Student: A tryptophan sits on one of the target's strands, just before a loop with two consecutive glycines. What protein is this, and what faces it?

Tutor: It is a DUF1508 domain-containing protein from Bordetella, possibly just one domain, and an antibody Fv faces it. Every structure and outcome here is a computed prediction, with no experiment behind it.

Student: Then here is the target: MGEAETDWRQADDYYWAGAPGWTICRVWVGGAYRYELWHTRDGVGRMVGSRASFQGAVALFEQQAKG

And the starting Fv: VH: QVQLPESGPRLVKPSETLSLTCSVSGESINNPSLIWTWIRQHPGKGLEWIGNIQYDGSSYYSPSLKTRLTISIDTSKNQFYLRLNSATAADTAVYYCARGEIIELTGGRLVDLIDVWGQGTTVTVSS VL: DIVMTQSPLSLPVTPGEPASISCRSSQSLVVLAPFLFVDWYLQKPGQSPQLLIYLSSKRFSGVPDRFSGSGSGTYFTLKISRVEAEDVGVYYCMQRRFGPPTFGQGTKVEIK

Modelled complex:
Amino acid sequence: MGEAETDWRQADDYYWAGAPGWTICRVWVGGAYRYELWHTRDGVGRMVGSRASFQGAVALFEQQAKG
Amino acid sequence: QVQLPESGPRLVKPSETLSLTCSVSGESINNPSLIWTWIRQHPGKGLEWIGNIQYDGSSYYSPSLKTRLTISIDTSKNQFYLRLNSATAADTAVYYCARGEIIELTGGRLVDLIDVWGQGTTVTVSS
Amino acid sequence: DIVMTQSPLSLPVTPGEPASISCRSSQSLVVLAPFLFVDWYLQKPGQSPQLLIYLSSKRFSGVPDRFSGSGSGTYFTLKISRVEAEDVGVYYCMQRRFGPPTFGQGTKVEIK
Repeated sequence: MGEAETDWRQADDYYWAGAPGWTICRVWVGGAYRYELWHTRDGVGRMVGSRASFQGAVALFEQQAKG
Repeated sequence: QVQLPESGPRLVKPSETLSLTCSVSGESINNPSLIWTWIRQHPGKGLEWIGNIQYDGSSYYSPSLKTRLTISIDTSKNQFYLRLNSATAADTAVYYCARGEIIELTGGRLVDLIDVWGQGTTVTVSS
Repeated sequence: DIVMTQSPLSLPVTPGEPASISCRSSQSLVVLAPFLFVDWYLQKPGQSPQLLIYLSSKRFSGVPDRFSGSGSGTYFTLKISRVEAEDVGVYYCMQRRFGPPTFGQGTKVEIK
């Protein structure tokens, strides 16, 4: 619950910034929005995963923080 | 070879319901990786995305048409359908059904491609 | 809805020469480079549209390498390095960064 809490700040309608180098963006896929979790390290961005909800993408981030 | 013939009345009176059928052949419509799509092309204008439906009935409608639009699917007949209530002259168009395919790119990003189109059927809404 | 504005609307071409079509979006479509959420379609005379380019720059299966696409923020370009007679028709851009997907108004390419 409290091990790695991160405030997600919404930068615009489709973008959230969290811990340094971490972003969530909302993209359209076929008929629904998906929420992509991205991590930028050394200037290189990588998509960690995609979830059906913002909260799902945050949960995915929390999995990365534990491991 | 996948084909997507559209069928239905070519003339619709104002205020009546525009109804079309897309008959899918060469592939099962009952496929979770595919998205069945309606797109129309207005005279003298470009293309307009209308809405789509997946094998399980999950659908999305363009906000501009949402209040008048129903898209439905019948996997046993390998068909999906368009109903547009309260037709007006602005609904006169060539109507296409199309297949979208959800693919996973390198890195895990999901995208959909509209990669197969029907031949189109002209519907005229005449006052 | 996102407005896609194409230029030019009519493009007379000479076979063997290059051609370029642009498309501007009313909002930025960049998520992370190089993947921009603009696709290009060609509708040849009397035919249904066909996919040419997806994600701004990726050629769909079977599309000749004379077709290329690029984009930057709100501007997207389709280029034909050497136009052939079979390339005539109406070219449409479509964005799918935001729902619903929206098309440009089309660019008619014809032999002059």

Numbering runs sequentially along each chain. HC and LC mark heavy and light chain residues, and unmarked residues are the target's. What does LC leucine 32 to methionine do?

Tutor: LC Leu32, in CDR-L1, rests against Trp38. With the mutation, predicted binding is essentially unchanged. Methionine keeps that contact and adds packing and a backbone hydrogen bond with Tyr15, but HC Arg109 leaves Trp38, so the changes may cancel. The starting design remains the current lead.

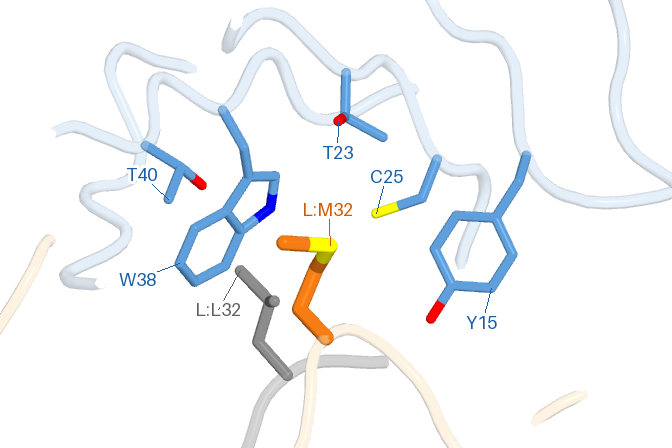
LC leucine 32 to methionine near Tyr15 and Trp38, with the old side chain gray, the new one orange and target residues blue. Each close-up shows one of several predicted models, with close polar atoms joined by dashes; the description keeps to bonds found in a majority of the models.

Student: And LC valine 31 to asparagine?

Tutor: LC Val31 lies against Cys25. Predicted affinity stays about level, and the mutation is not kept. Asparagine finds no lasting contact, which suggests the valine contributes little at this stage.

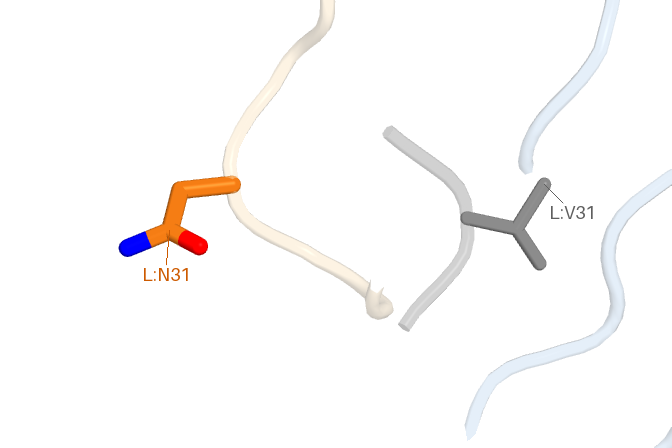
LC valine 31 to asparagine, with no target residue near enough to show.

Student: What about HC glycine 107 to leucine with LC arginine 96 to serine?

Tutor: HC Gly107, in CDR-H3, only grazes Met47, as LC Arg96 does Trp28. The pair is predicted to boost binding and becomes the current lead. In a shifted pose, the leucine packs against Met47 and Val48 and forms a backbone-to-backbone hydrogen bond with Ser50, while the serine still just brushes Trp28. Covering that hydrophobic patch plausibly helps, but neither mutation is tried alone.

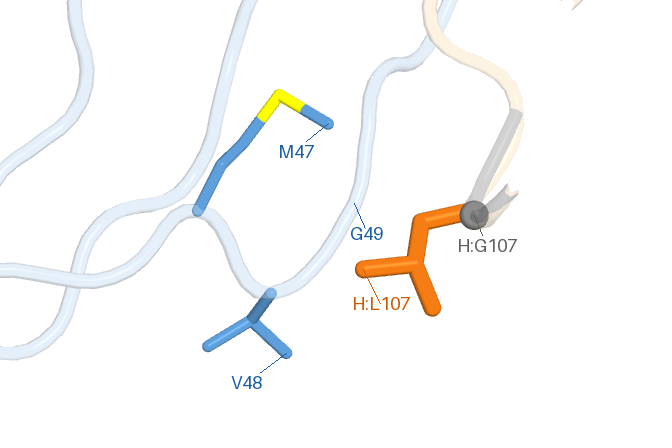
HC glycine 107 to leucine beside Met47, Val48 and Gly49.

Student: Suppose we take HC isoleucine 35 to leucine and HC leucine 110 to phenylalanine.

Tutor: HC Ile35 sits against Gly30, and HC Leu110 against Val29 and Arg34. This variant comes out far behind in the prediction, with no reliable placement on the target. Both swaps stay hydrophobic, so shape may be the problem, at either position.

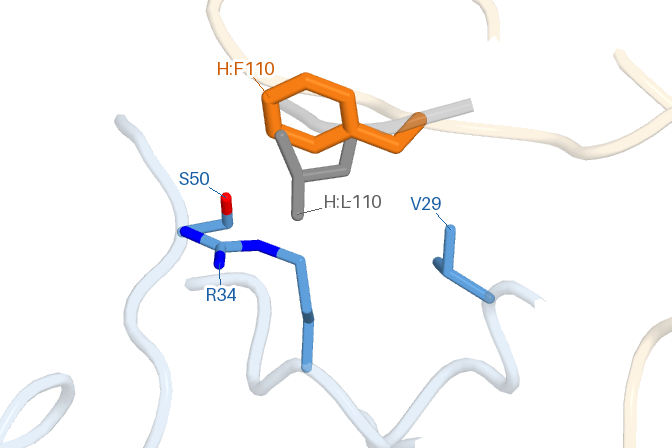
HC leucine 110 to phenylalanine near Val29, Arg34 and Ser50.

Student: How does HC glycine 108 to arginine fare?

Tutor: The backbone of HC Gly108 hydrogen-bonds to Arg34. The mutation is predicted to diminish binding. The new arginine holds no contact, the pose moves, and HC Leu107 loses Met47, Val48 and Ser50. A positive charge near Arg34 may be unwelcome, or the loop may need glycine's flexibility.

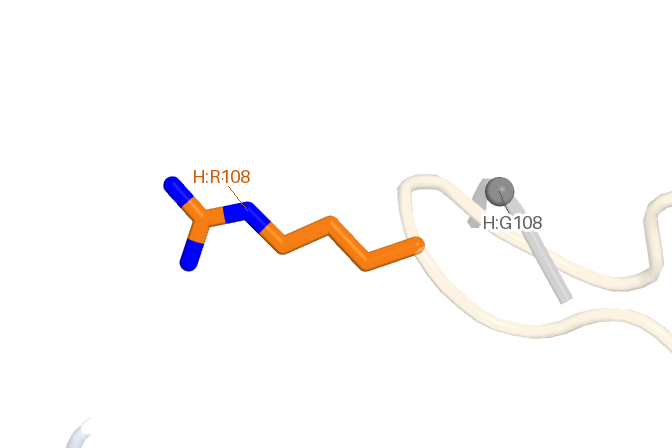
HC glycine 108 to arginine, with no target residue within drawing range.

Student: And HC tyrosine 60 to threonine together with HC leucine 110 to arginine?

Tutor: HC Tyr60, in CDR-H2, leans on Trp28 and Gly31, and HC Leu110 on Val29 and Arg34. Predicted affinity decreases sharply, and no trustworthy complex emerges. Putting a charge beside Val29 and Arg34 could be costly, though the threonine may share the blame.

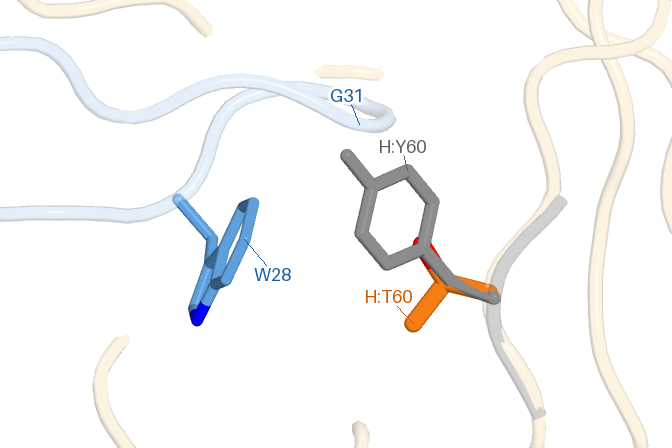
HC tyrosine 60 to threonine beside Trp28 and Gly31.

Student: What about HC tyrosine 60 to asparagine, alone?

Tutor: That again removes the ring from Trp28 and Gly31. The result is a better predicted binder and the new current lead. Asparagine only skims Trp28, Gly30 and Gly31, and LC Phe98 loses Val27, so the contacts don't explain the gain. The ring does appear dispensable.

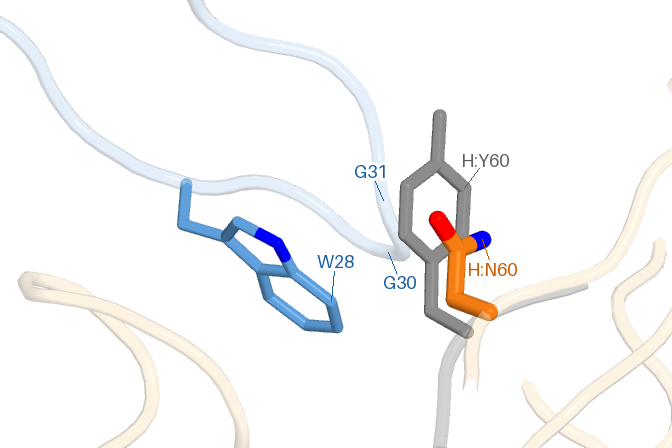
HC tyrosine 60 to asparagine near Trp28, Gly30 and Gly31.

Student: How about HC leucine 110 to asparagine with LC proline 101 to valine?

Tutor: HC Leu110 covers Val29 and Arg34, while LC Pro101, in CDR-L3, presses on Trp28. Predicted binding is greatly reduced, and the Fv has no dependable position. Every variant replacing HC Leu110 has fared badly, hinting that it matters, but each carries a second mutation.

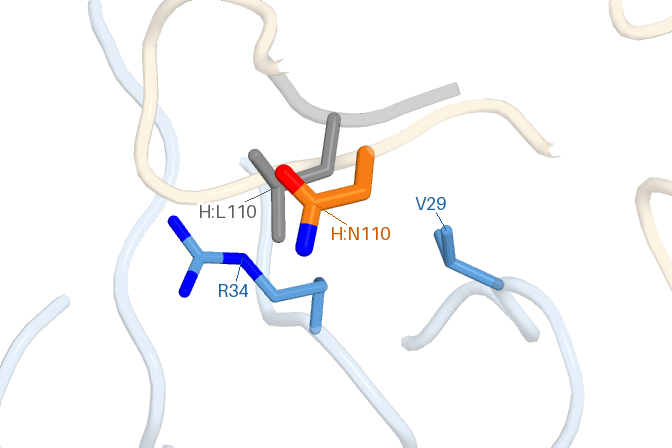
HC leucine 110 to asparagine beside Val29 and Arg34.

Student: What does LC glycine 99 to arginine do?

Tutor: LC Gly99 makes only glancing contact with Trp28. The mutant is a much poorer predicted binder, without a credible pose. There may be no room for a long side chain, or CDR-L3 may need a backbone shape that glycine allows.

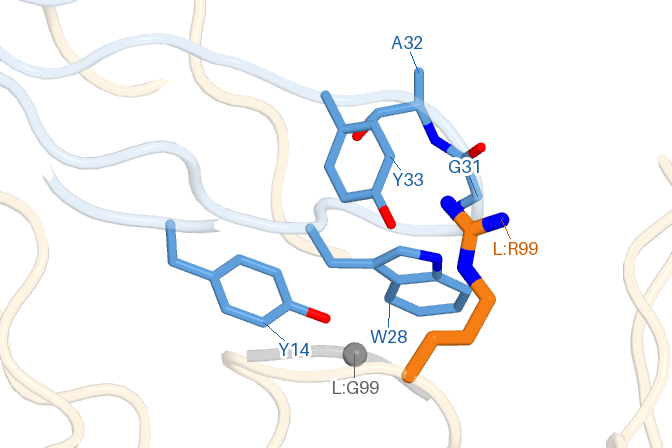
LC glycine 99 to arginine among Tyr14, Trp28 and Tyr33.

Student: Take HC leucine 34 to asparagine, LC leucine 32 to methionine and LC glycine 99 to alanine together.

Tutor: HC Leu34 has no regular target contact, LC Leu32 now lies against Tyr14 and Tyr15, and LC Gly99 grazes Trp28. The combination falls far behind in the prediction. The asparagine stays out of contact, the methionine moves to Thr23, and the alanine packs on Trp28 with a backbone hydrogen bond to Tyr33. As the pose shifts, LC Phe35 loses Tyr15 and Cys25, and HC Gly108 loses Arg34. Those losses may outweigh the gains, but no single mutation can be blamed.

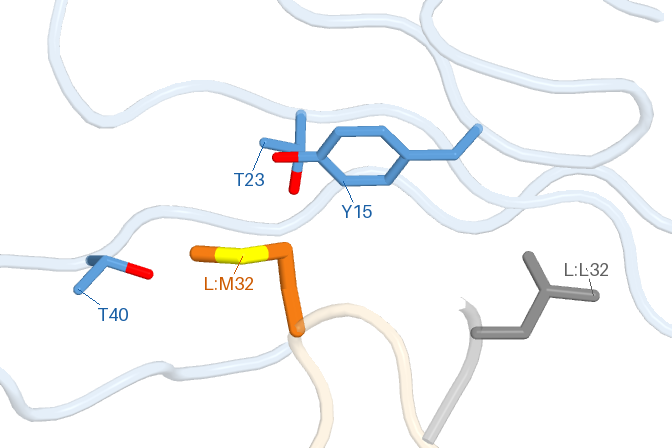
LC leucine 32 to methionine near Tyr15, Thr23 and Thr40.

Student: And LC valine 31 to leucine?

Tutor: In the current lead, LC Val31 touches Tyr15. Predicted affinity increases, so the leucine is carried forward. It touches the same tyrosine; the longer side chain may fit the ring more closely, though no new contact shows that.

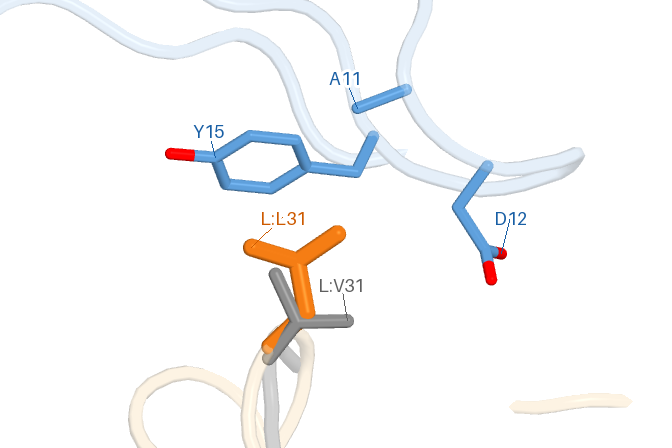
LC valine 31 to leucine near Ala11, Asp12 and Tyr15.

Student: What happens with HC glutamine 54 to leucine?

Tutor: HC Gln54 has no persistent target contact. The mutation is predicted to diminish binding greatly. Leucine just reaches Gly30, whose backbone loses a hydrogen bond from HC Asn52 and gains one from HC Asp112. LC Phe37 leaves Trp38 and LC Pro101 leaves Trp28. The glutamine may support the site indirectly.

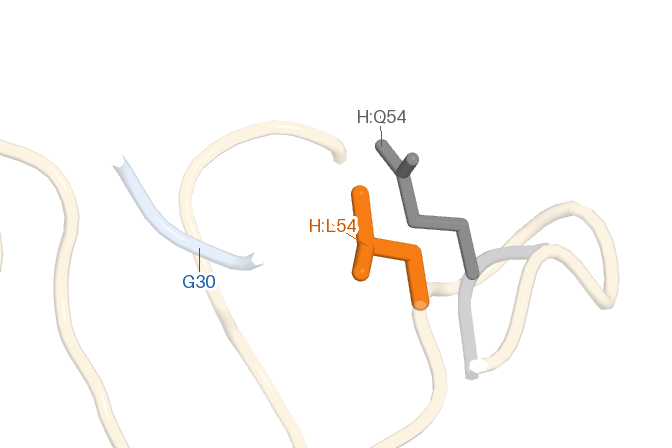
HC glutamine 54 to leucine beside Gly30.

Student: And LC proline 34 to glutamine?

Tutor: LC Pro34 lightly touches Trp38. Predicted binding is reduced, so the current lead stands. Glutamine only brushes Gly45. The pose shifts, bringing hydrogen bonds from HC Asn52 and HC Asn60 to the Gly31 backbone, but HC Asn52 releases Gly30 and HC Leu107 loses Met47 and Val48. The lost packing may be the cost.

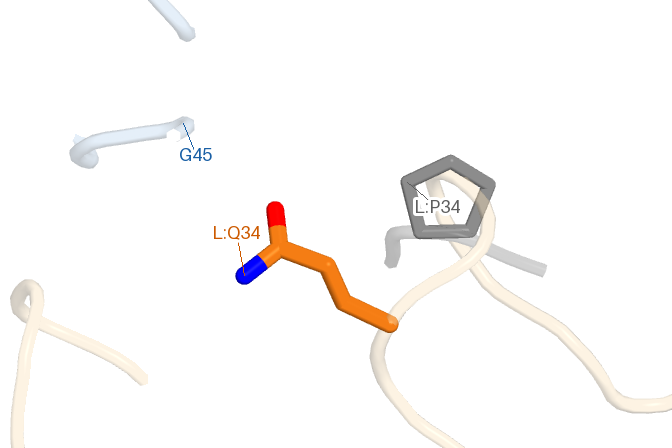
LC proline 34 to glutamine near Gly45.

Student: What about HC leucine 107 to tyrosine with LC leucine 32 to lysine?

Tutor: HC Leu107 packs against Met47 and Val48 and bonds to the Ser50 backbone, and LC Leu32 contacts Tyr14 and Tyr15. Together the mutations give a far poorer predicted binder. The tyrosine merely skims Met47 through Ser50, and the lysine keeps only Tyr15. Both patches seem to suit leucine better, though the effects can't be separated.

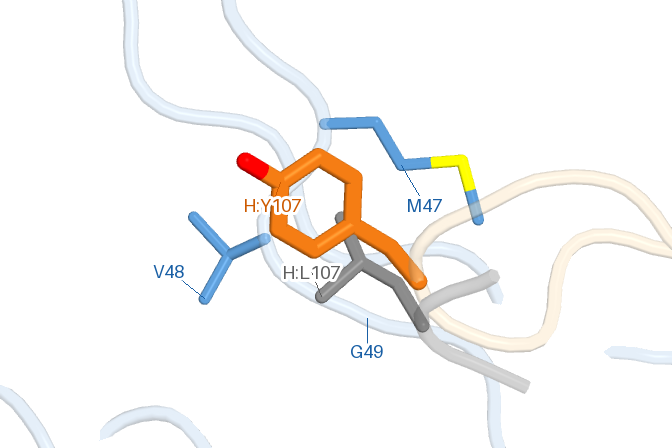
HC leucine 107 to tyrosine beside Met47, Val48 and Gly49.

Student: Now consider HC isoleucine 102 to threonine, HC arginine 109 to leucine and LC proline 34 to glutamine.

Tutor: HC Ile102 grazes Val29, HC Arg109 forms a salt bridge with Glu36 and lies against Met47, and LC Pro34 brushes Trp38. The trio comes out ahead in the prediction and becomes the current lead. In a shifted pose, the threonine skims Val29 and Gly30, the leucine packs on Trp38, and the glutamine hydrogen-bonds to the Gly45 backbone. HC Leu107 moves to Val44 and the Met47 backbone, while HC Asn52 and HC Asn60 bond to Gly31. Glutamine alone was unfavorable, so its partners may enable it to settle into place.

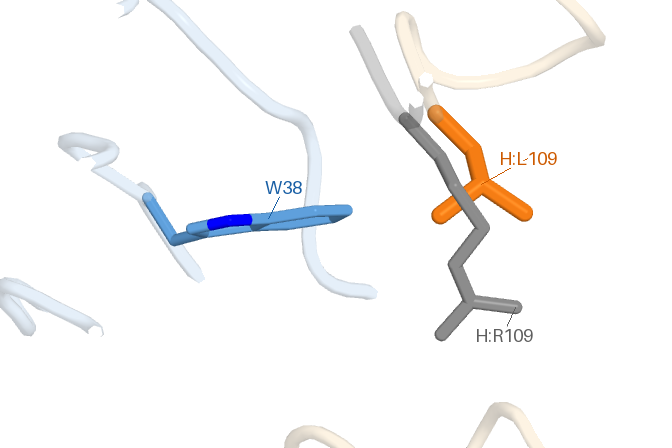
HC arginine 109 to leucine beside Trp38.

Student: What if we then take LC glutamine 34 back to proline?

Tutor: LC Gln34 holds that bond to Gly45. Without it, predicted affinity decreases steeply. Proline, which cannot donate a hydrogen bond, makes no steady contact; HC Leu107 loses Val44 and its bond to Met47, and HC Leu110 loses Met47 too. In this background, the glutamine seems to anchor the Fv along that strand.

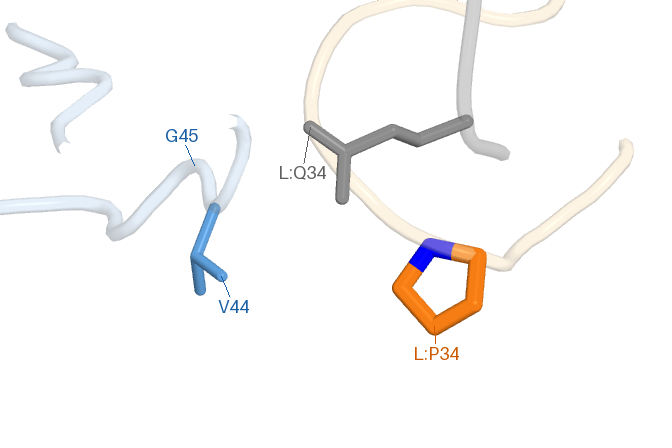
LC glutamine 34 to proline near Val44 and Gly45.

Student: Which design is best overall?

Tutor: The current lead, a far better predicted binder than the start, with a confidently modelled interface. It carries HC Asn60, HC Thr102, HC Leu107, HC Leu109, LC Leu31, LC Gln34 and LC Ser96.

Its sequence is: VH: QVQLPESGPRLVKPSETLSLTCSVSGESINNPSLIWTWIRQHPGKGLEWIGNIQYDGSSNYSPSLKTRLTISIDTSKNQFYLRLNSATAADTAVYYCARGETIELTLGLLVDLIDVWGQGTTVTVSS VL: DIVMTQSPLSLPVTPGEPASISCRSSQSLVLLAQFLFVDWYLQKPGQSPQLLIYLSSKRFSGVPDRFSGSGSGTYFTLKISRVEAEDVGVYYCMQSRFGPPTFGQGTKVEIK

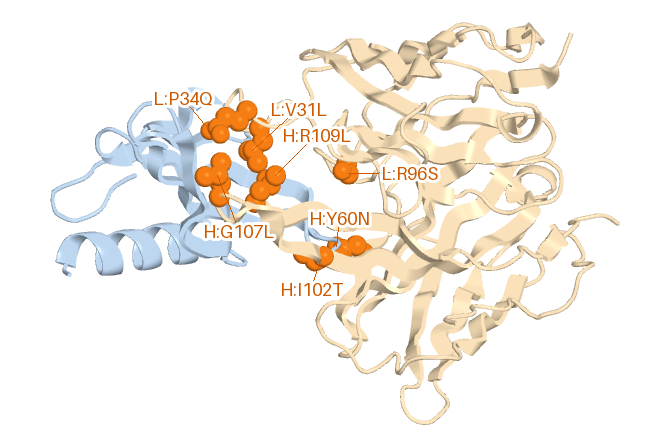
The final complex, with the target pale blue, the binder pale orange and side chains that differ from the start as orange spheres.

Student: So what does this target want from a binder?

Tutor: The predictions favor leucines over its hydrophobic strands: LC Leu31 and LC Leu32 on Tyr15, Cys25 and Trp38, HC Leu109 on Trp38, HC Leu107 on Val44 and Arg46, and HC Leu110 on Met47. Trp28 is covered by LC Pro101 and HC Trp49, and hydrogen-bonds to the backbone of LC Arg97.

They also favor polar side chains facing exposed backbone: HC Asn52, HC Asn60 and HC Asp112 at the Gly30 and Gly31 loop, and LC Gln34 at Gly45, provided HC Thr102 and HC Leu109 accompany it. The salt bridge from HC Arg109 to Glu36 appears expendable.

They disfavor arginine in place of HC Gly108 or LC Gly99, and leucine in place of HC Gln54. Less certainly, since those mutations came in pairs, they argue against aromatic rings at HC 107 and HC 110, and against polar or charged residues at HC 110 and LC 32.